# Reading a nanobody interface on acylphosphatase

The starting design is a nanobody (VHH) that lays its CDR2 and CDR3 loops across a helix and a neighbouring strand of its target, an acylphosphatase from Bacillota. All structures and outcomes here come from computation, not from experiment.

Target sequence: MTFKKKLRKFQNNYVSNKVKNTVIPKFKTSPIVRKKIIFSGKVQKVGFRFETFELANKLELKGYVKNTNNNTVELEVQGEEERIDFLIKNMINLKRAKVVDVEIVEIPLLEDESDFIIIKG

Starting nanobody: QVQLVESGGGLVQAGGSLRLSCAASESTVDDYTIGWFRQAPGPEREFVATIISGLDFPYYRNSVKGRFTISRDNAKNTVYLQMNNMKPEDTAVYYCAAKVGGISTNPGAYDYWGQGTQVTVSS

Folding the sequences together gives this model.
Amino acid sequence: MTFKKKLRKFQNNYVSNKVKNTVIPKFKTSPIVRKKIIFSGKVQKVGFRFETFELANKLELKGYVKNTNNNTVELEVQGEEERIDFLIKNMINLKRAKVVDVEIVEIPLLEDESDFIIIKG
Amino acid sequence: QVQLVESGGGLVQAGGSLRLSCAASESTVDDYTIGWFRQAPGPEREFVATIISGLDFPYYRNSVKGRFTISRDNAKNTVYLQMNNMKPEDTAVYYCAAKVGGISTNPGAYDYWGQGTQVTVSS
């Protein structure tokens, strides 16, 4: 196992424990929507995708998160809008990262999506 | 249906301050995500700031961060945009807009719009 793999495993364990201890509020029922979100700033190589993945699953959301070639993180997320907005708030406030800008647009729903995944570059 | 009326625009010297108001009627402003947008000469409305219904979380475009503050006063059914340290580049017509549901920085996601208020920043 390389040094980079050891470091990533350690970081993933930290993120998993942090998300496990995150208090999830009781959400009102809200419409199912899909949003495409681009996070800009210091958002790659800081465990951003893995924290998005862990929190999205805890929130029962579907979609994907990936790094882009432009040093941004792209997220498509589908589910109850109040849960999506909670995810967005938490990722904007992530102290390990420095989110400088966020683009958020509503996009059409997908019918055949069963999970939330990390797309690897 | 919510109706929105902007006020507080005008002429200000560079470095000065203005506070814009977005008064809502026919519905409670707290039930909506409220955004401020601006349009300089040109075709596109530019996102400025938003305040998320239910989470009390303001979000700003990067170029106004630290200078502008969005806030909500539910007793007056009004959202404010406090604009400090204004620059000539802030010159635009400012629009208040509302949508049901959560955050968006896309003007096309907003269903209800005010008529706009002119803000002019002189050198």
């Amino acid at each position: 196992m390389t040094f980079k793999k050891k470091l990533r495993k350690f970081q993933n364990n930290y993120v998993s424990n942090k998300v496990k201890n995150t208090v999830i509020p009781k959400f009102k029922t809200s419409p199912i929507v899909r949003k495409k979100i681009i996070f800009s700033g210091k958002v790659q190589k800081v465990g951003f995708r893995f924290e998005t993945f862990e929190l999205a699953n805890k929130l029962e959301l579907k979609g994907y998160v990936k790094n882009t070639n432009n040093n941004t993180v792209e997220l498509e997320v589908q589910g109850e809008e109040e849960r999506i907005d909670f995810l967005i708030k938490n990722m904007i406030n992530l102290k390990r990262a420095k989110v400088v800008d966020v683009e958020i647009v509503e996009i059409p729903l997908l019918e055949d999506e069963s999970d939330f995944i990390i797309i690897k570059g | 249906q919510v109706q929105l009326v902007e006020s507080g625009g005008g002429l200000v010297q560079a470095g000065g301050s203005l506070r814009l108001s977005c008064a809502a009627s026919e519905s409670t402003v707290d039930d909506y995500t409220i955004g401020w947008f601006r349009q300089a000469p040109g075709p596109e409305r530019e996102f400025v700031a938003t305040i998320i219904s239910g989470l009390d979380f303001p979000y700003y475009r990067n170029s106004v961060k630290g200078r502008f503050t969005i806030s909500r006063d539910n007793a007056k059914n009004t959202v404010y945009l406090q604009m400090n340290n204004m620059k000539p580049e802030d010159t635009a017509v400012y629009y208040c807009a509302a949508k049901v549901g959560g955050i968006s920085t896309n003007p096309g996601a907003y269903d209800y719009w005010g008529q706009g208020t002119q803000v002019t920043v002189s050198s």

Numbering runs sequentially along each chain, without an antibody scheme. In CDR2, Leu55 rests on target Asp85, Phe57 covers target Lys89 and Ile92, and Tyr59 lies against target Ile92 and Val102, hydrogen bonding to the latter's backbone. In CDR3, Lys99 forms a salt bridge with target Glu81, while residues 103 to 106 follow the target strand at Ile104 and Val105.

Each variant is compared with the template, the best design so far, and replaces it only by ranking better.

## Where the loops meet helix and strand

What happens with larger aromatics in CDR2 and CDR3, Y59W/I103Y?

Prediction: The variant ranks worse and has no reliable pose. Tryptophan lacks the hydroxyl that binder Tyr59 can offer target Val102, and tyrosine adds bulk where binder Ile103 meets target Ile104. Either edit could be responsible.

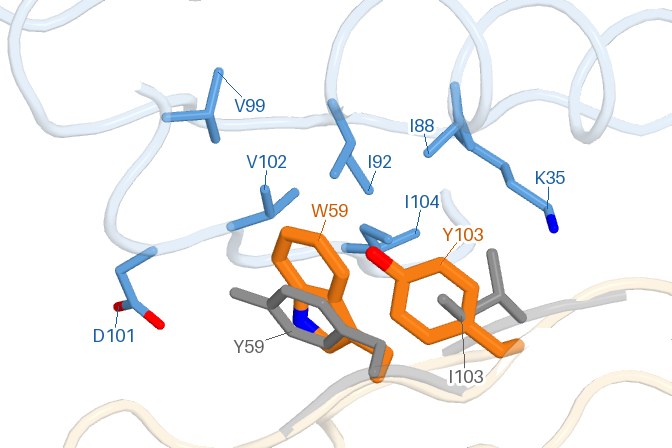
Y59W/I103Y is overlaid on the earlier pose near target Ile92, Val102 and Ile104, with old side chains gray, new ones orange and target residues blue. Only one of the repeated predictions is pictured each time, with dashes for its possible hydrogen bonds; the text goes by what most predictions agree on, which may be fewer bonds.

How does L55M/N106D fare, with a flexible side chain in CDR2 and an acid in CDR3?

Prediction: It is expected to enhance affinity and becomes the template. Binder Met55 only brushes target Asp85, Phe86 and Lys89, and binder Asp106 sits more loosely on target Val105 than asparagine did. Framework Lys65 gains a hydrogen bond to the backbone of target Val100, so the benefit may lie in how the whole binder settles.

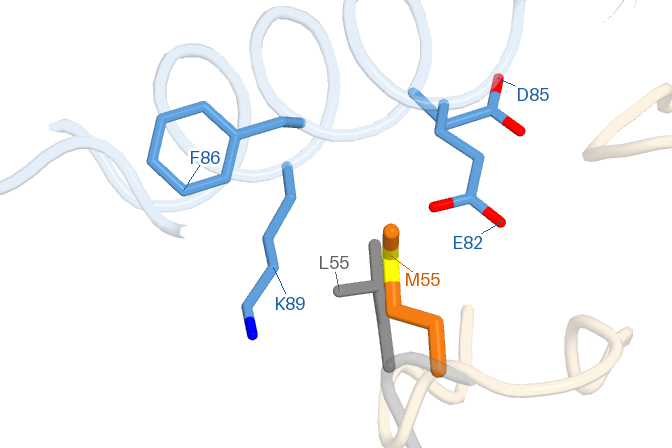
L55M is shown beside target Glu82, Asp85, Phe86 and Lys89.

What about D30S/I52N/V100F, an edit in each CDR?

Prediction: This combination ranks far worse. In the template, binder Asp30 and Val100 make no lasting contact, and Ile52 just grazes target Asp85. The variant cannot be placed confidently, and the contacts do not explain the drop.

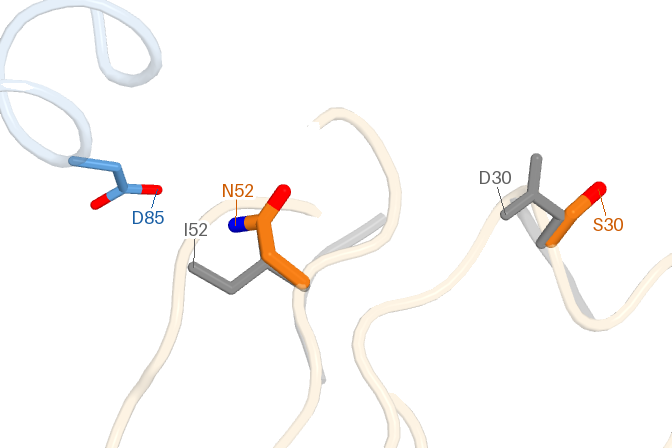
I52N and D30S are superimposed on the earlier pose, with target Asp85 drawn.

## Around Glu81 and the target strand

What follows from adding small hydroxyl side chains to CDR2 and CDR3 with G54S/P58T/G101S?

Prediction: Binding is predicted to strengthen greatly, and all three edits carry forward. Binder Ser101 hydrogen bonds to target Glu81, which glycine hardly reached, while the backbone of binder Gly102 gives up its bond there. Binder positions 54 and 58 still have no steady partner.

Elsewhere, the Met55 backbone bonds to target Lys89, Ile103 meets target Ile88, and Asp106 settles onto target Val105. A hydroxyl suits a carboxylate, but replacing glycines and a proline may also reshape the loops, so the credit cannot be assigned.

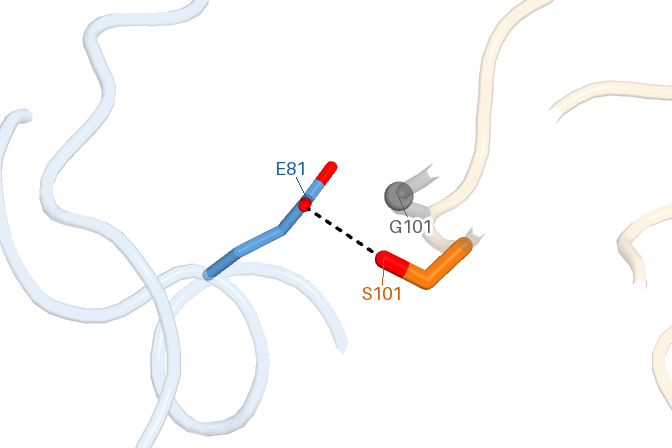
G101S is shown next to target Glu81.

And if CDR3 takes a pair of opposite charges, S101K/G102D?

Prediction: The variant badly underperforms in silico, with no dependable pose. Lysine might seem a match for target Glu81, but it is much longer than the serine bonded there. Aspartate replaces a glycine close to target Glu81 and Asp85, making both crowding and repulsion plausible.

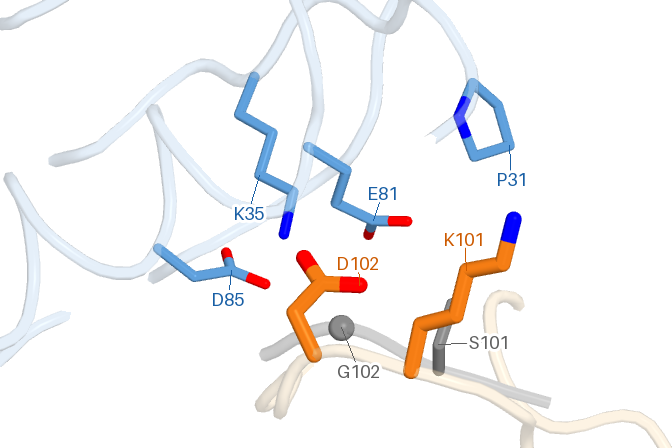
S101K/G102D is laid onto the earlier pose near target Lys35, Glu81 and Asp85.

How do the more hydrophobic side chains of D56Y/T105I compare?

Prediction: They are expected to reduce affinity sharply, and the pose is uncertain. In CDR2, Asp56 only skims target Lys89, whereas CDR3 Thr105 bonds to the backbone of target Ile104 through both backbone and side chain. Isoleucine keeps threonine's branching but lacks its hydroxyl, a likely cost, though the tyrosine may contribute.

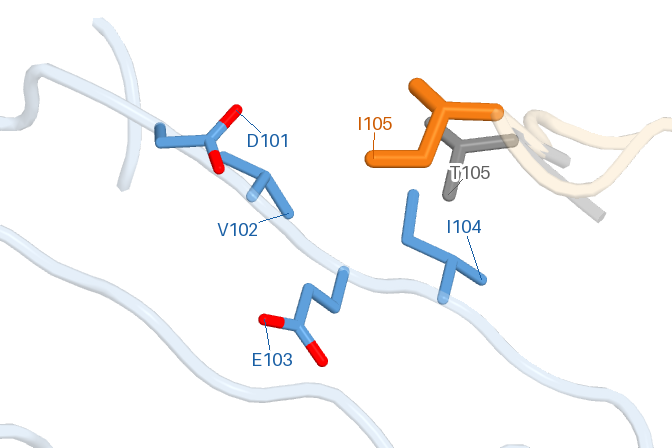
T105I is shown along target Asp101, Val102, Glu103 and Ile104.

## Around Asp85 and Ile88 on the target helix

What does D30S/I52N do on the current template, without V100F?

Prediction: The pair ranks better and is kept. Binder Asn52 hydrogen bonds to target Asp85, where isoleucine had no steady contact, while Ser30 stays out of the interface. Binder Ser54 now bonds to target Glu82, and Met55 and Phe57 gain packing against target Phe86 and Ile88, respectively. Hydrogen bonds to target Lys89 and Asp101 are lost. An amide plausibly suits this acidic patch better than a hydrocarbon does.

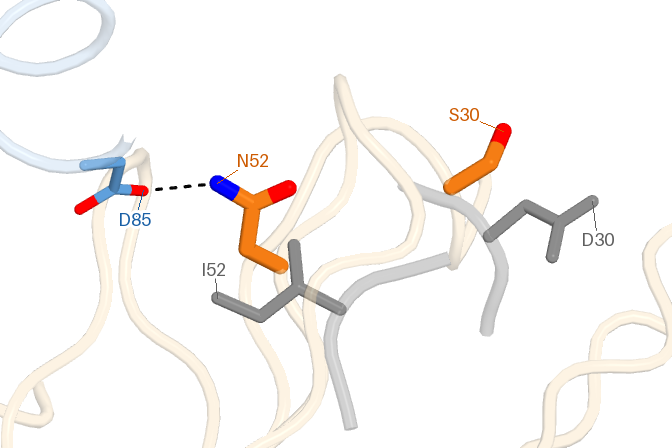
I52N and D30S are shown with target Asp85.

How does CDR3 respond to the conservative pair I103M/S104T?

Prediction: Binding is predicted to weaken. Binder Met103 retains the backbone bonds to target Lys35 and Asp85, and Thr104 still bonds to the backbone of target Ile104. Methionine reaches target Ile88 as binder Phe57 loses it, which hints at competition for space, but the contacts give no clear explanation.

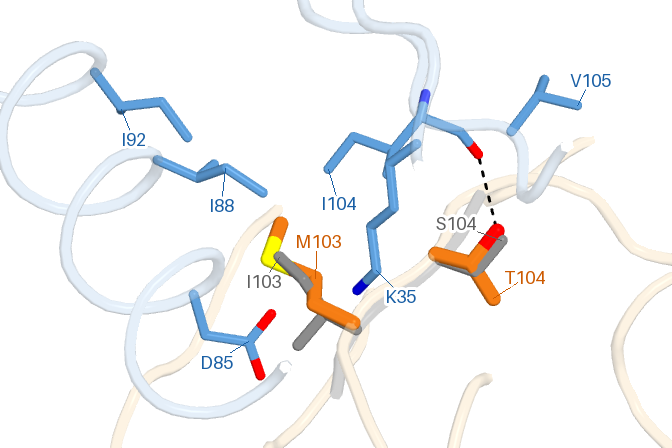
I103M/S104T is shown among target Lys35, Asp85, Ile88 and Ile104.

## The aromatic side of CDR2

What comes of a proline and an added ring hydroxyl, S54P/F57Y?

Prediction: The variant ranks far worse, and its pose shifts. Binder Pro54 loses serine's bond to target Glu82, and Tyr57 keeps none of phenylalanine's packing on target Ile88, Lys89 and Ile92. Proline may distort the loop, or the hydroxyl may fit poorly on this largely nonpolar patch.

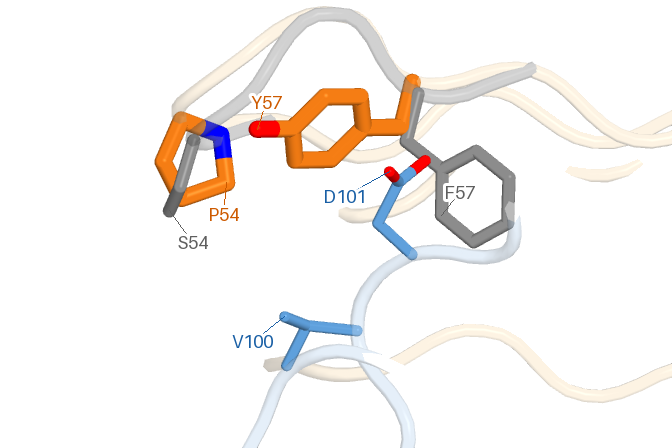
S54P/F57Y is shown with the old binder laid onto the new pose, alongside target Val100 and Asp101.

Where does S54T/Y59F/G102Y land?

Prediction: It underperforms by a wide margin in silico, and no trustworthy pose emerges. Binder Phe59 lacks the hydroxyl for bonding to target Val102, and Thr54 adds a branch beside target Glu82. In CDR3, Tyr102 puts a large ring where glycine lay near target Lys35, Glu81 and Asp85. Any of these could matter.

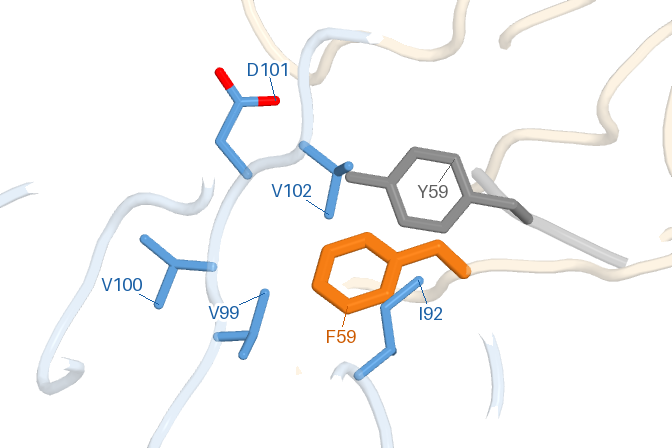
Y59F is shown near target Ile92, Asp101 and Val102.

Suppose both rings are replaced, as in F57D/Y59L?

Prediction: The edits are expected to reduce affinity. Binder Asp57 gains a salt bridge to target Lys89 but leaves target Ile88 and Ile92. Binder Leu59 still touches target Val102, without the hydrogen bond, and Met55 loses its packing on the helix. The new charge pair apparently cannot repay these losses.

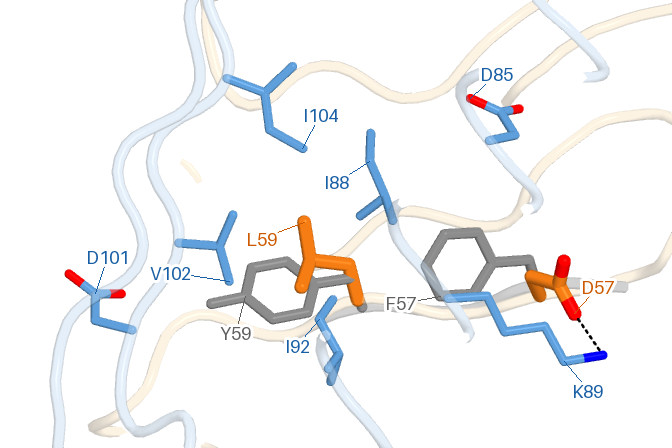
F57D/Y59L is shown against target Ile88, Lys89, Ile92 and Val102.

What if CDR2 loses bulk while CDR3 gains it, in F57A/S101R?

Prediction: Binding is predicted to weaken severely. Binder Ala57 keeps only a faint touch on target Lys89, and Arg101 trades serine's bond to target Glu81 for glancing contacts. Binder Tyr59 also lets go of target Val102, suggesting that the disturbance spreads.

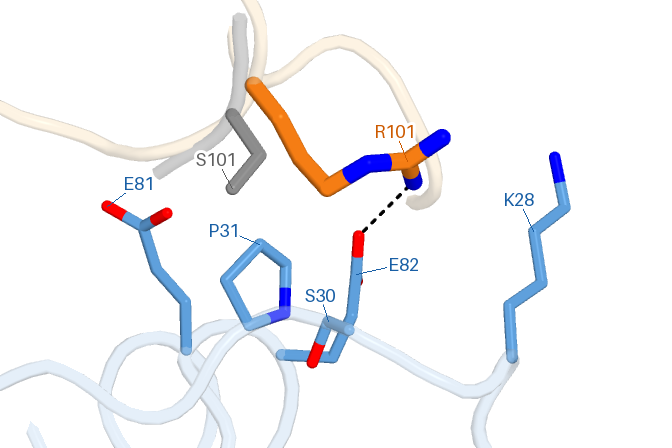
S101R is shown near target Ser30, Pro31, Glu81 and Glu82.

## CDR3 and the rim near target Pro31

How does V29F/D56G/V100F, spread over all three CDRs, perform?

Prediction: It outperforms the template in silico and takes its place. Binder Phe100 lies against target Pro31, a contact valine did not make, and aromatic rings often pair well with proline. Binder positions 29 and 56 have no steady contact before or after. Binder Asp31 gains a salt bridge to target Lys28, while Ser101 loses its bond to target Glu81.

All of D30S/I52N/V100F is now present, although that set ranked far worse earlier. Its effect appears to depend on the surrounding sequence.

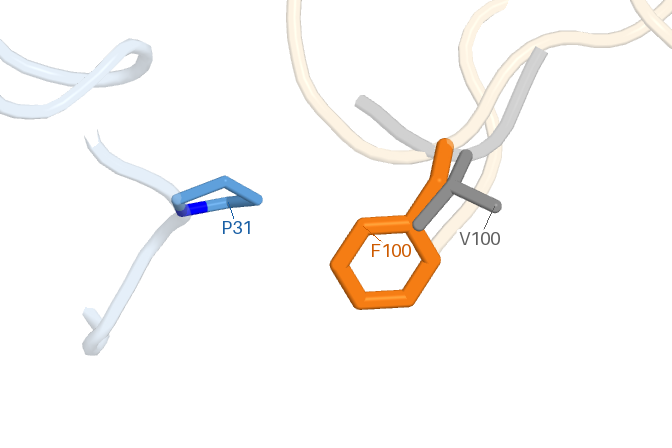
V100F is shown beside target Pro31.

What results from M55I/K99R, which preserves hydrophobicity in CDR2 and charge in CDR3?

Prediction: A large reduction in affinity is expected, with no reliable placement. Binder Met55 lies on target Asp85 and Phe86, and Lys99 bridges target Glu81 and Glu106 close to the like-charged target Lys35. Branched isoleucine or arginine's broader tip may not fit the same spaces.

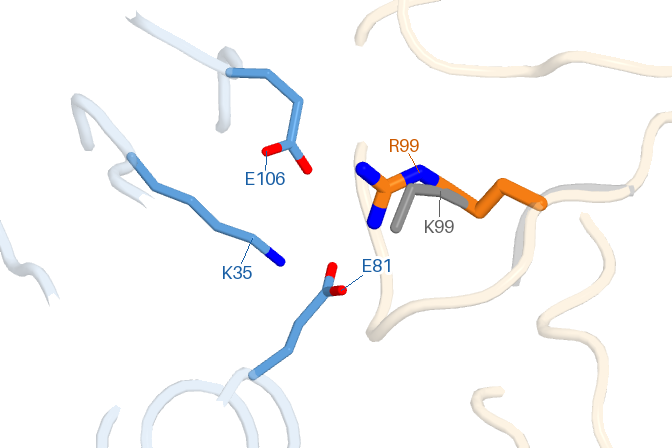
K99R is overlaid on the earlier pose among target Lys35, Glu81 and Glu106.

What does reworking CDR3 with F100Y/I103P/D106L bring?

Prediction: The variant ranks far worse, and its pose is unresolved. Binder Ile103 bonds through its backbone to target Lys35 and Asp85, and proline has no amide hydrogen to donate. That is a plausible cost, but it cannot be separated from adding a hydroxyl near target Pro31 or replacing the aspartate beside target Val105.

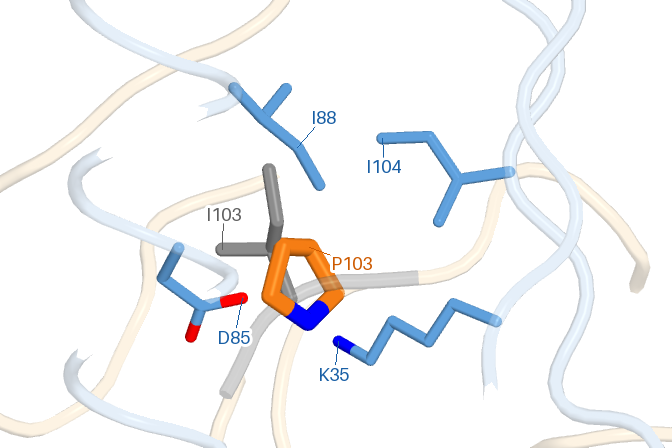
I103P is laid onto the earlier pose near target Lys35, Asp85, Ile88 and Ile104.

## The whole interface

The best design carries V29F/D30S/I52N/G54S/L55M/D56G/P58T/V100F/G101S/N106D. It ranks far better than the start, and its interface is predicted with confidence.

Final nanobody: QVQLVESGGGLVQAGGSLRLSCAASESTFSDYTIGWFRQAPGPEREFVATINSSMGFTYYRNSVKGRFTISRDNAKNTVYLQMNNMKPEDTAVYYCAAKFSGISTDPGAYDYWGQGTQVTVSS

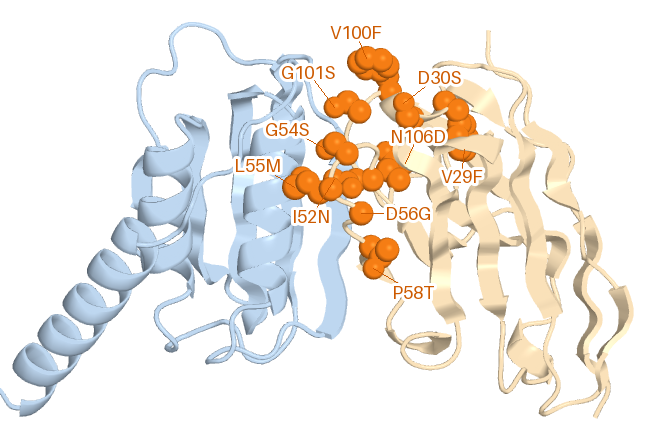
The final complex shows the target in pale blue and the binder in pale orange, with side chains that differ from the start as orange spheres.

Against the target's acidic Glu81, Glu82 and Asp85, the predictions favor small polar side chains at binder positions 52, 53, 54 and 101, with Lys99 supplying positive charge and Gly102 leaving room. Over target Phe86, Ile88 and Ile92, they favor the hydrophobic Met55 and Phe57. Along the target strand, they favor the hydroxyls of binder Tyr59, Ser104 and Thr105, packing by Ile103, and a CDR3 backbone free to hydrogen bond. At the rim, binder Phe100 can cover target Pro31 in a suitable sequence context.

The predictions disfavor variants that remove the CDR2 rings, put bulky or charged side chains at binder 101 and 102, or place proline at binder 54 or 103. Even conservative swaps at the interface deserve caution. Because every variant combines edits, these preferences remain inferences about individual positions.